Q: The target is the bacterial CRISPR type III-B/RAMP module-associated protein Cmr5: MKNIDLACAECGNKLAEIEGLEASLVNETLAVLLEQGLYSMFLFLESRGSIRKDPAKKMGQNIFSFLKDQISDIGTEDNALNSIRKNFQNDPAKLFWGKDITEKALVYARYHIRAKVKDKKNELESP

The starting minibinder is: NTLSRRVAEEVRRILEKYGLHLLASFIDEESEAEEVAYLARAAQEGLGVGPEDVEEILRLLREQ

A model of the two together, with the target as the first chain:
Amino acid sequence: MKNIDLACAECGNKLAEIEGLEASLVNETLAVLLEQGLYSMFLFLESRGSIRKDPAKKMGQNIFSFLKDQISDIGTEDNALNSIRKNFQNDPAKLFWGKDITEKALVYARYHIRAKVKDKKNELESP
Amino acid sequence: NTLSRRVAEEVRRILEKYGLHLLASFIDEESEAEEVAYLARAAQEGLGVGPEDVEEILRLLREQ
Repeated sequence: MKNIDLACAECGNKLAEIEGLEASLVNETLAVLLEQGLYSMFLFLESRGSIRKDPAKKMGQNIFSFLKDQISDIGTEDNALNSIRKNFQNDPAKLFWGKDITEKALVYARYHIRAKVKDKKNELESP
Repeated sequence: NTLSRRVAEEVRRILEKYGLHLLASFIDEESEAEEVAYLARAAQEGLGVGPEDVEEILRLLREQ
């Protein structure tokens, strides 16, 4: 890994391109990550319903793909909850690192989404 | 398939026993029972929620 800040920024940009993803979901995801950790964050994303289900699922998929790119020993699981439980549970450094880079990616996503919301708000503030 | 007020309150209380205050805060009357059942099972597997408490959550969801 050569430049982790750039990789986090690129992931954040990909997240911000997810159709239907709003700043509120990003803020909630970040809060769960910070308060309750990486496993809880993926659990939160995989348990969303209604109109949030698709963007939350895509967010989780993109974050998990990002972690697979940055962490070489993540196992072969396609499911994030299983992978974290099997490959991160007994490796506190890996958990800390995964949490740290995920946090950075989410912060970048929030900036990008806020910019999109500002542009859309300017267009939609008419009735 | 959403939660009754009583069931939402009971599920939150159970999760809070394990320090899962923020996850619990997202459970309300708009939550879908299927999603909460998934959450409970995954919380058992990865967050240390006890099996008796998971069964109680699942029972509450079935009986509402």

A: Every structure and outcome here, including any statement about binding, comes from computation rather than experiment.

Q: The first round is p.Leu22Arg + p.Leu23Glu, in the binder's second helix. Leu22 packs on target Ala31, Val32 and Glu35, Leu23 on target Phe44, and both make backbone hydrogen bonds to target Gln36. What happens?

A: The variant comes out far behind the starting design in the prediction, with no reliable placement on the target. Burying two charges against largely nonpolar surface is probably costly.

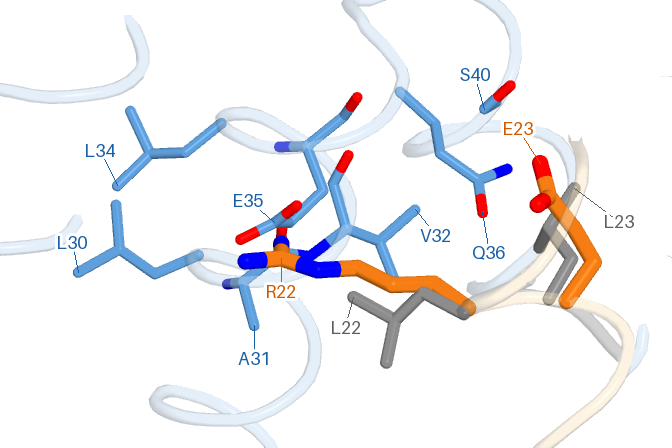
Binder p.Leu22Arg + p.Leu23Glu near target Val32, Glu35 and Gln36, with old side chains gray, new ones orange and target residues blue. Each close-up shows one of several predicted models, with close polar atoms joined by dashes; only those that persist from model to model count as bonds in the text.

Q: Next is p.Leu23Phe + p.Leu39Gln. Leu39, in the binder's third helix, rests on target Leu43 and Ser47.

A: This pair falls far behind, and its position is uncertain. The ring may fit poorly, or polar glutamine may be a poor partner for target Leu43.

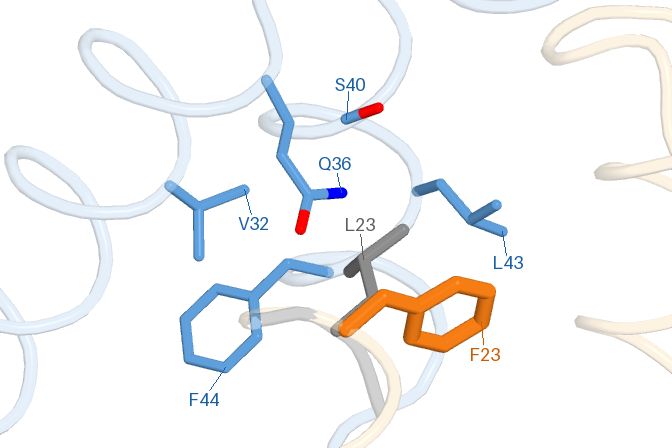
Binder p.Leu23Phe beside target Gln36 and Phe44.

Q: What about p.Leu20Pro + p.Glu35Asp? Binder loop residue Leu20 touches target Gln36, and binder Glu35, in the third helix, touches target Ser47.

A: The prediction puts it behind, without a dependable pose. Proline could distort the loop, but the two effects cannot be separated.

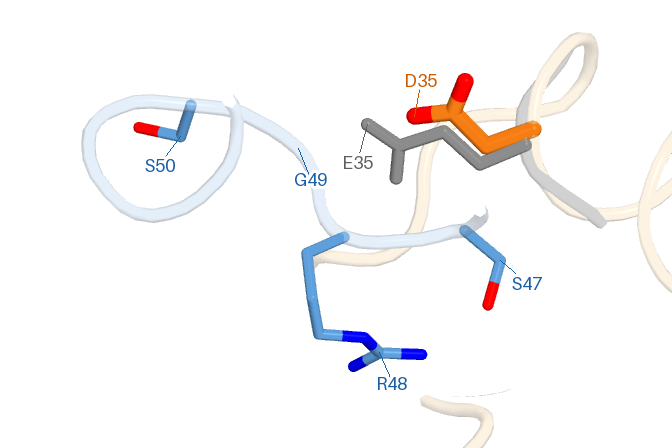
Binder p.Glu35Asp near target Ser47 and Arg48.

Q: And p.Leu20Ala + p.Leu47Phe? Binder Leu47 sits in the third helix against target Tyr39.

A: It lands far behind, with no clear docking. Alanine may give up packing on target Gln36, while phenylalanine may crowd Tyr39.

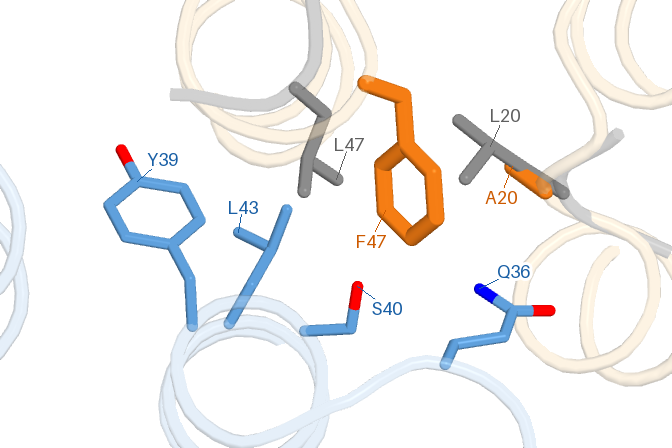
Binder p.Leu20Ala + p.Leu47Phe with target Gln36 and Tyr39.

Q: How does p.Leu22Tyr + p.Leu23Met fare, replacing the leucines against target Val32 and Phe44?

A: It trails far behind and finds no trustworthy pose. Both replacements offer nonpolar surface, which suggests shape matters too.

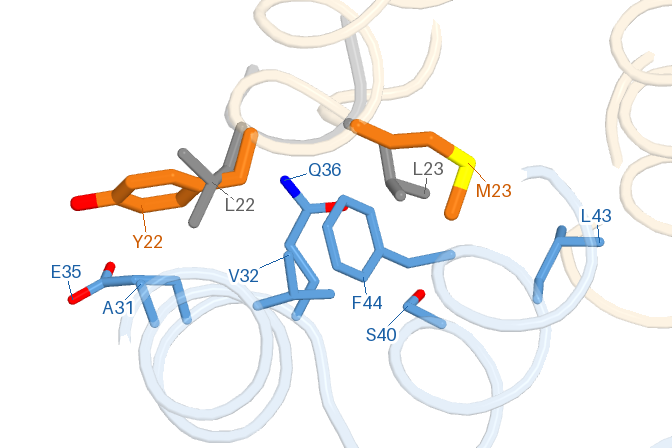
Binder p.Leu22Tyr + p.Leu23Met near target Val32, Gln36 and Phe44.

Q: Now p.Tyr38Leu + p.Gly46Ser, in the third helix. Tyr38 packs on target Leu43 and Leu81 and hydrogen-bonds to target Glu46; Gly46 grazes target Tyr39 and Arg85.

A: The prediction leaves this far behind, its placement unresolved. Losing the broad ring may matter, though serine could contribute.

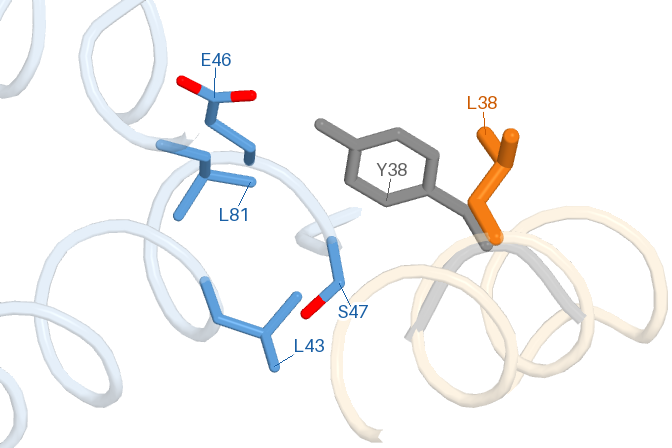
Binder p.Tyr38Leu among target Leu43, Glu46 and Leu81.

Q: Then p.Glu16Arg + p.Tyr38Phe, which removes that tyrosine's hydroxyl. Glu16, in the binder's first helix, has no lasting target contact.

A: This comes out far ahead and becomes the incumbent. Phe38 packs on target Leu43, Glu46 and Leu81 without the hydrogen bond, while Arg16 also lacks steady contact. The ring seems sufficient, perhaps because a hydroxyl is costly to bury, but Arg16 might help indirectly.

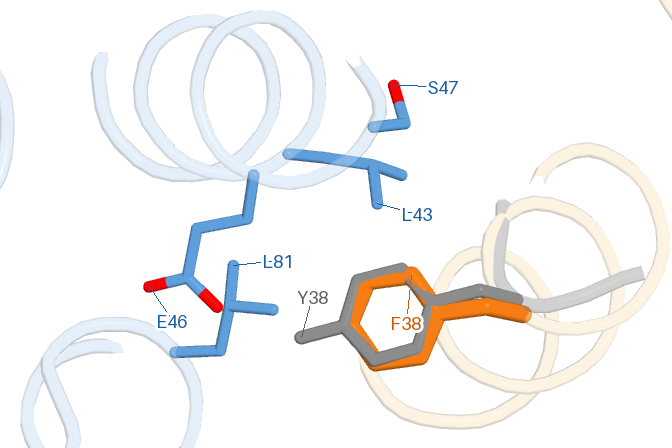
Binder p.Tyr38Phe among target Leu43, Glu46 and Leu81.

Q: On that incumbent, what does p.Leu23Gln do? Leu23 packs on target Gln36 and Phe44.

A: It drops far behind, with no convincing pose. A polar amide probably cannot replace leucine's fit against the target's aromatic ring.

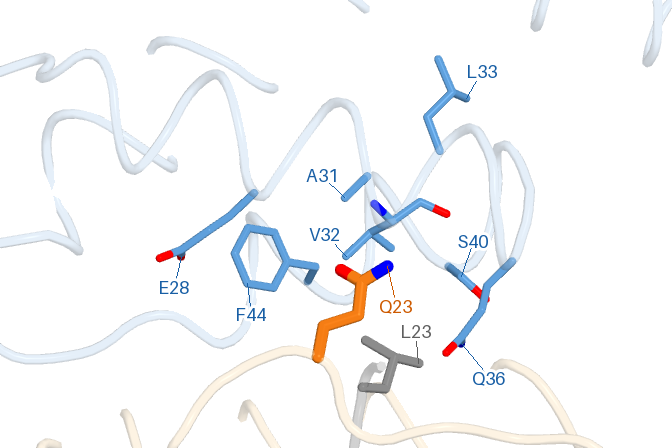
Binder p.Leu23Gln near target Gln36 and Phe44.

Q: And p.Leu39Ile, at the contact with target Leu43 and Ser47?

A: Far behind in the prediction. Ile39 touches the same two residues, so contacts do not explain it. Branching next to the backbone may suit this helix position less well.

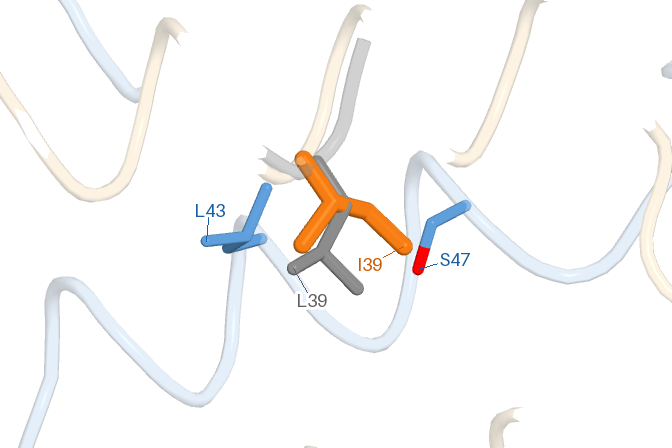
Binder p.Leu39Ile against target Leu43 and Ser47.

Q: What of p.Leu22Pro, where leucine covers target Ala31, Val32 and Glu35?

A: It ends far behind. Pro22 touches target Val32, Glu35 and Gln36 but misses Ala31, and the backbone hydrogen bonds from binder positions 21 and 22 to Gln36 disappear. Proline has no amide hydrogen and probably disrupts this arrangement. New packing by binder Phe26 on target Val32 and binder Glu35 on target Arg48 does not compensate.

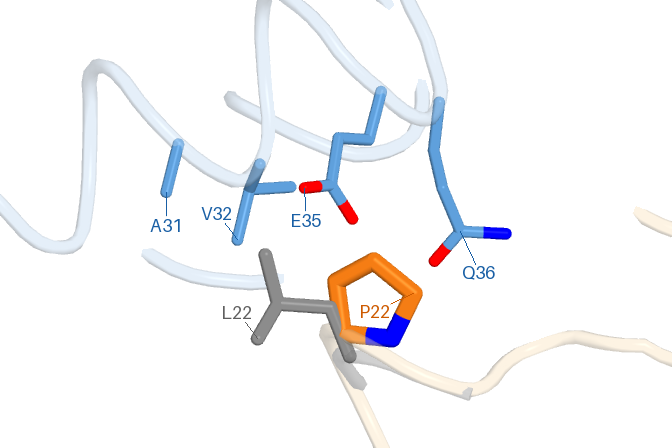
Binder p.Leu22Pro beside target Ala31, Val32 and Gln36.

Q: Next, p.Gly19Asp + p.Ala43Val. Gly19, in a binder loop, brushes target Gln36; Ala43, in the third helix, brushes target Leu43.

A: The pair comes out far behind, with no settled binding mode predicted. The loop may need glycine's flexibility, or valine may lack room.

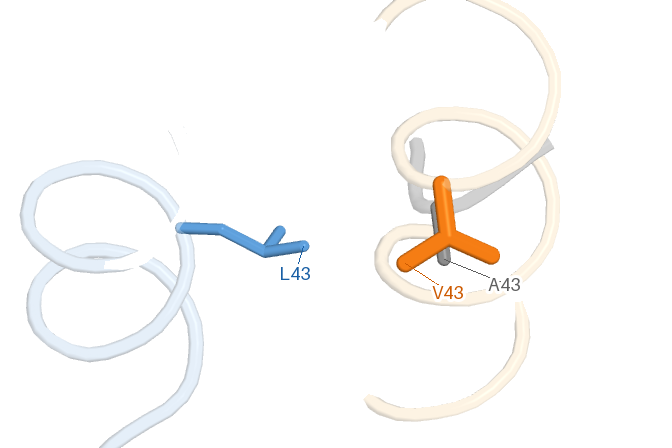
Binder p.Ala43Val beside target Leu43.

Q: How about p.Ala42Gly + p.Glu45Asp, in the third helix? Ala42 packs on target Leu43 and makes a backbone hydrogen bond to target Tyr39; Glu45 forms a salt bridge with target Arg85.

A: The prediction puts this ahead, and both mutations join the incumbent. Gly42 keeps the hydrogen bond but loses the packing, Asp45 touches Arg85 without the salt bridge, and binder Phe38 gains target Ser47. Smaller side chains may let the helix settle closer, though neither mutation can be credited alone.

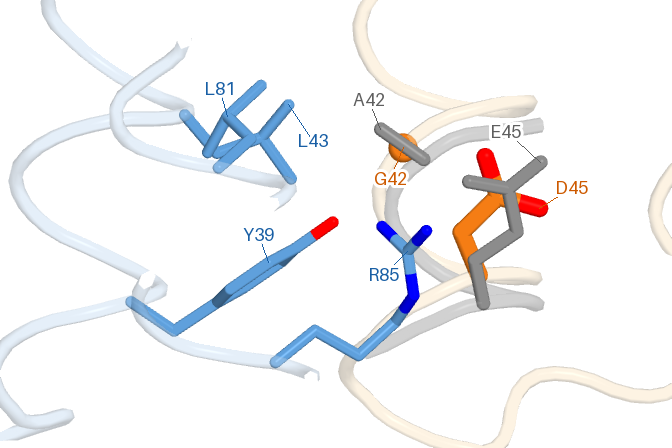
Binder p.Ala42Gly + p.Glu45Asp near target Tyr39, Leu43 and Arg85.

Q: Now p.Phe26Ile, in the second helix, where the ring spans target Glu28, Val32 and Phe44.

A: It finishes far behind. Ile26 retains only Phe44, and binder Leu23 stops packing on target Gln36. Isoleucine is probably too small to cover the patch.

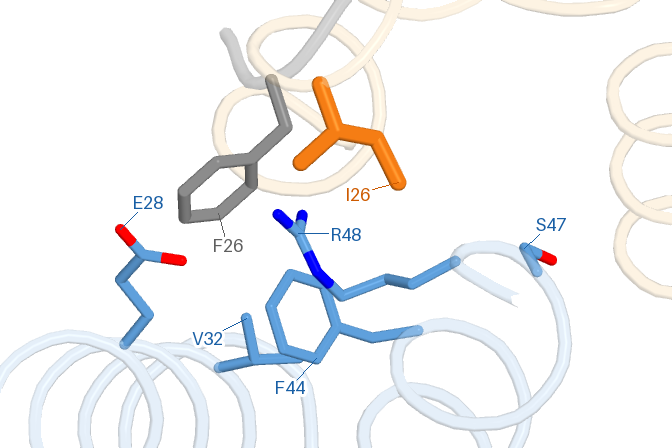
Binder p.Phe26Ile near target Glu28, Val32 and Phe44.

Q: And p.Leu23Ile + p.Phe38Gln? Leu23 lies against target Gln36 and Phe44, and Phe38 against target Leu43, Glu46, Ser47 and Leu81.

A: That variant is far behind too. Ile23 keeps its backbone hydrogen bond and packs on target Val32, Gln36 and Ser40, but loses Phe44. Gln38 only skims target Leu43 and Glu46. Either loss of nonpolar packing could be responsible.

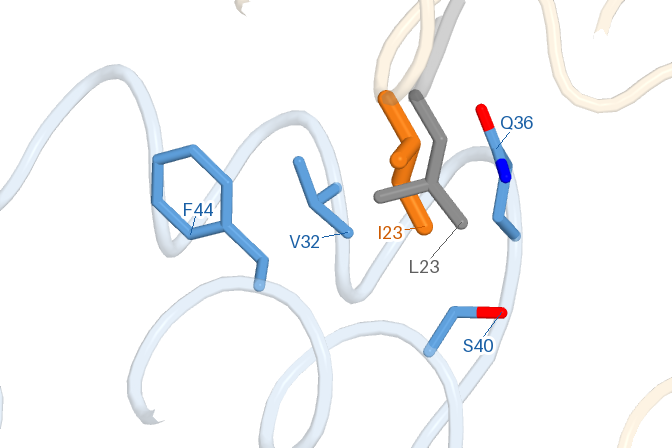
Binder p.Leu23Ile among target Val32, Gln36, Ser40 and Phe44.

Q: What follows from p.Leu23Thr + p.Phe26Asn, changing two residues that share target Phe44?

A: The prediction sets it far behind and cannot place it with confidence. Two smaller polar side chains probably leave that ring poorly covered.

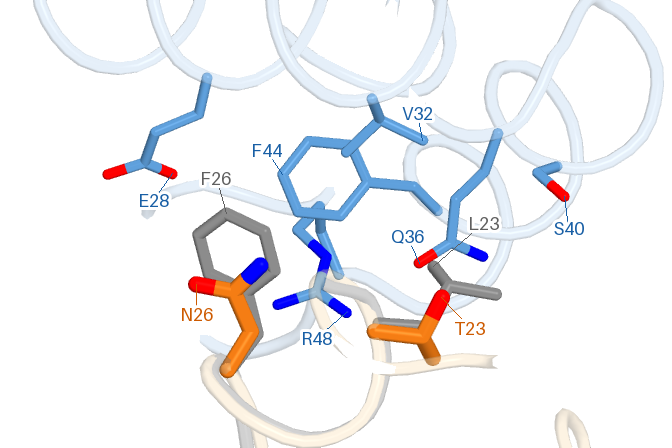
Binder p.Leu23Thr + p.Phe26Asn near target Val32 and Phe44.

Q: And p.Leu23Val alone, at the contact with target Gln36 and Phe44?

A: It comes out far behind. Val23 keeps its packing and backbone hydrogen bond with Gln36 but no longer reaches Phe44, suggesting that leucine's length and shape both count.

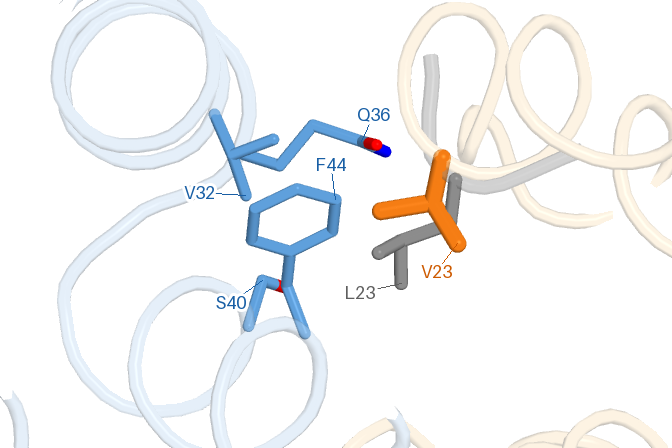
Binder p.Leu23Val near target Gln36 and Phe44.

Q: What about p.Glu35Ser? In the incumbent, binder Glu35 only lightly touches target Ser47, Arg48 and Gly49.

A: This moves ahead in the prediction and is kept. Ser35 makes the same faint contacts, but binder loop residue Glu32 gains a hydrogen bond to the backbone of target Ser50. The shorter side chain may let the two loops approach.

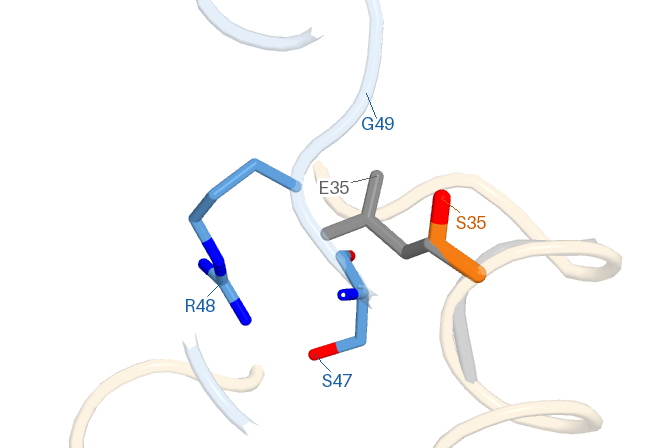
Binder p.Glu35Ser near target Ser47, Arg48 and Gly49.

Q: Which design is best overall?

A: The one carrying p.Glu16Arg + p.Glu35Ser + p.Tyr38Phe + p.Ala42Gly + p.Glu45Asp, far ahead of the start and with a confidently predicted interface: NTLSRRVAEEVRRILRKYGLHLLASFIDEESEAESVAFLARGAQDGLGVGPEDVEEILRLLREQ

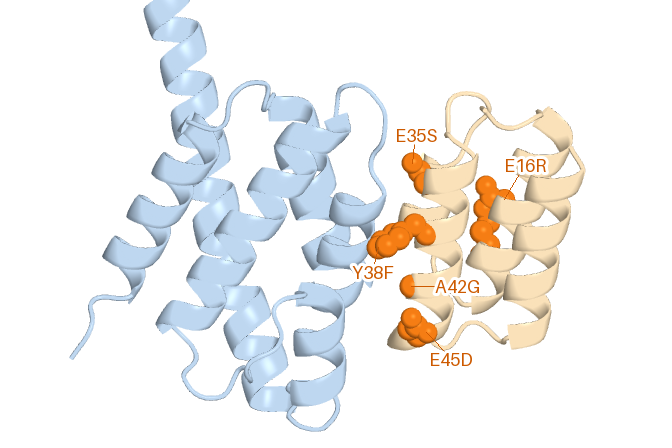
The final complex, with target pale blue, binder pale orange and side chains changed from the start as orange spheres.

Q: What does this target want from a binder?

A: The predictions favor closely fitted nonpolar side chains on two helices. In the binder's second helix, Leu22, Leu23 and Phe26 cover target Ala31, Val32 and Phe44, while the backbone at positions 21 to 23 hydrogen-bonds to target Gln36. In the third, Phe38 and Leu39 cover target Leu43, with the ring extending to target Leu81. Binder Leu20 and Leu47 add packing on target Gln36 and Tyr39.

Around this core, the predictions favor a small Ser35, with binder Glu32 reaching the target's loop, and Gly42 paired with Asp45. Neither the hydrogen bond to target Glu46 nor the salt bridge to target Arg85 appears essential. They disfavor polar or charged residues in the core, proline at binder position 22, and even modest changes such as valine at 23 or isoleucine at 26 or 39.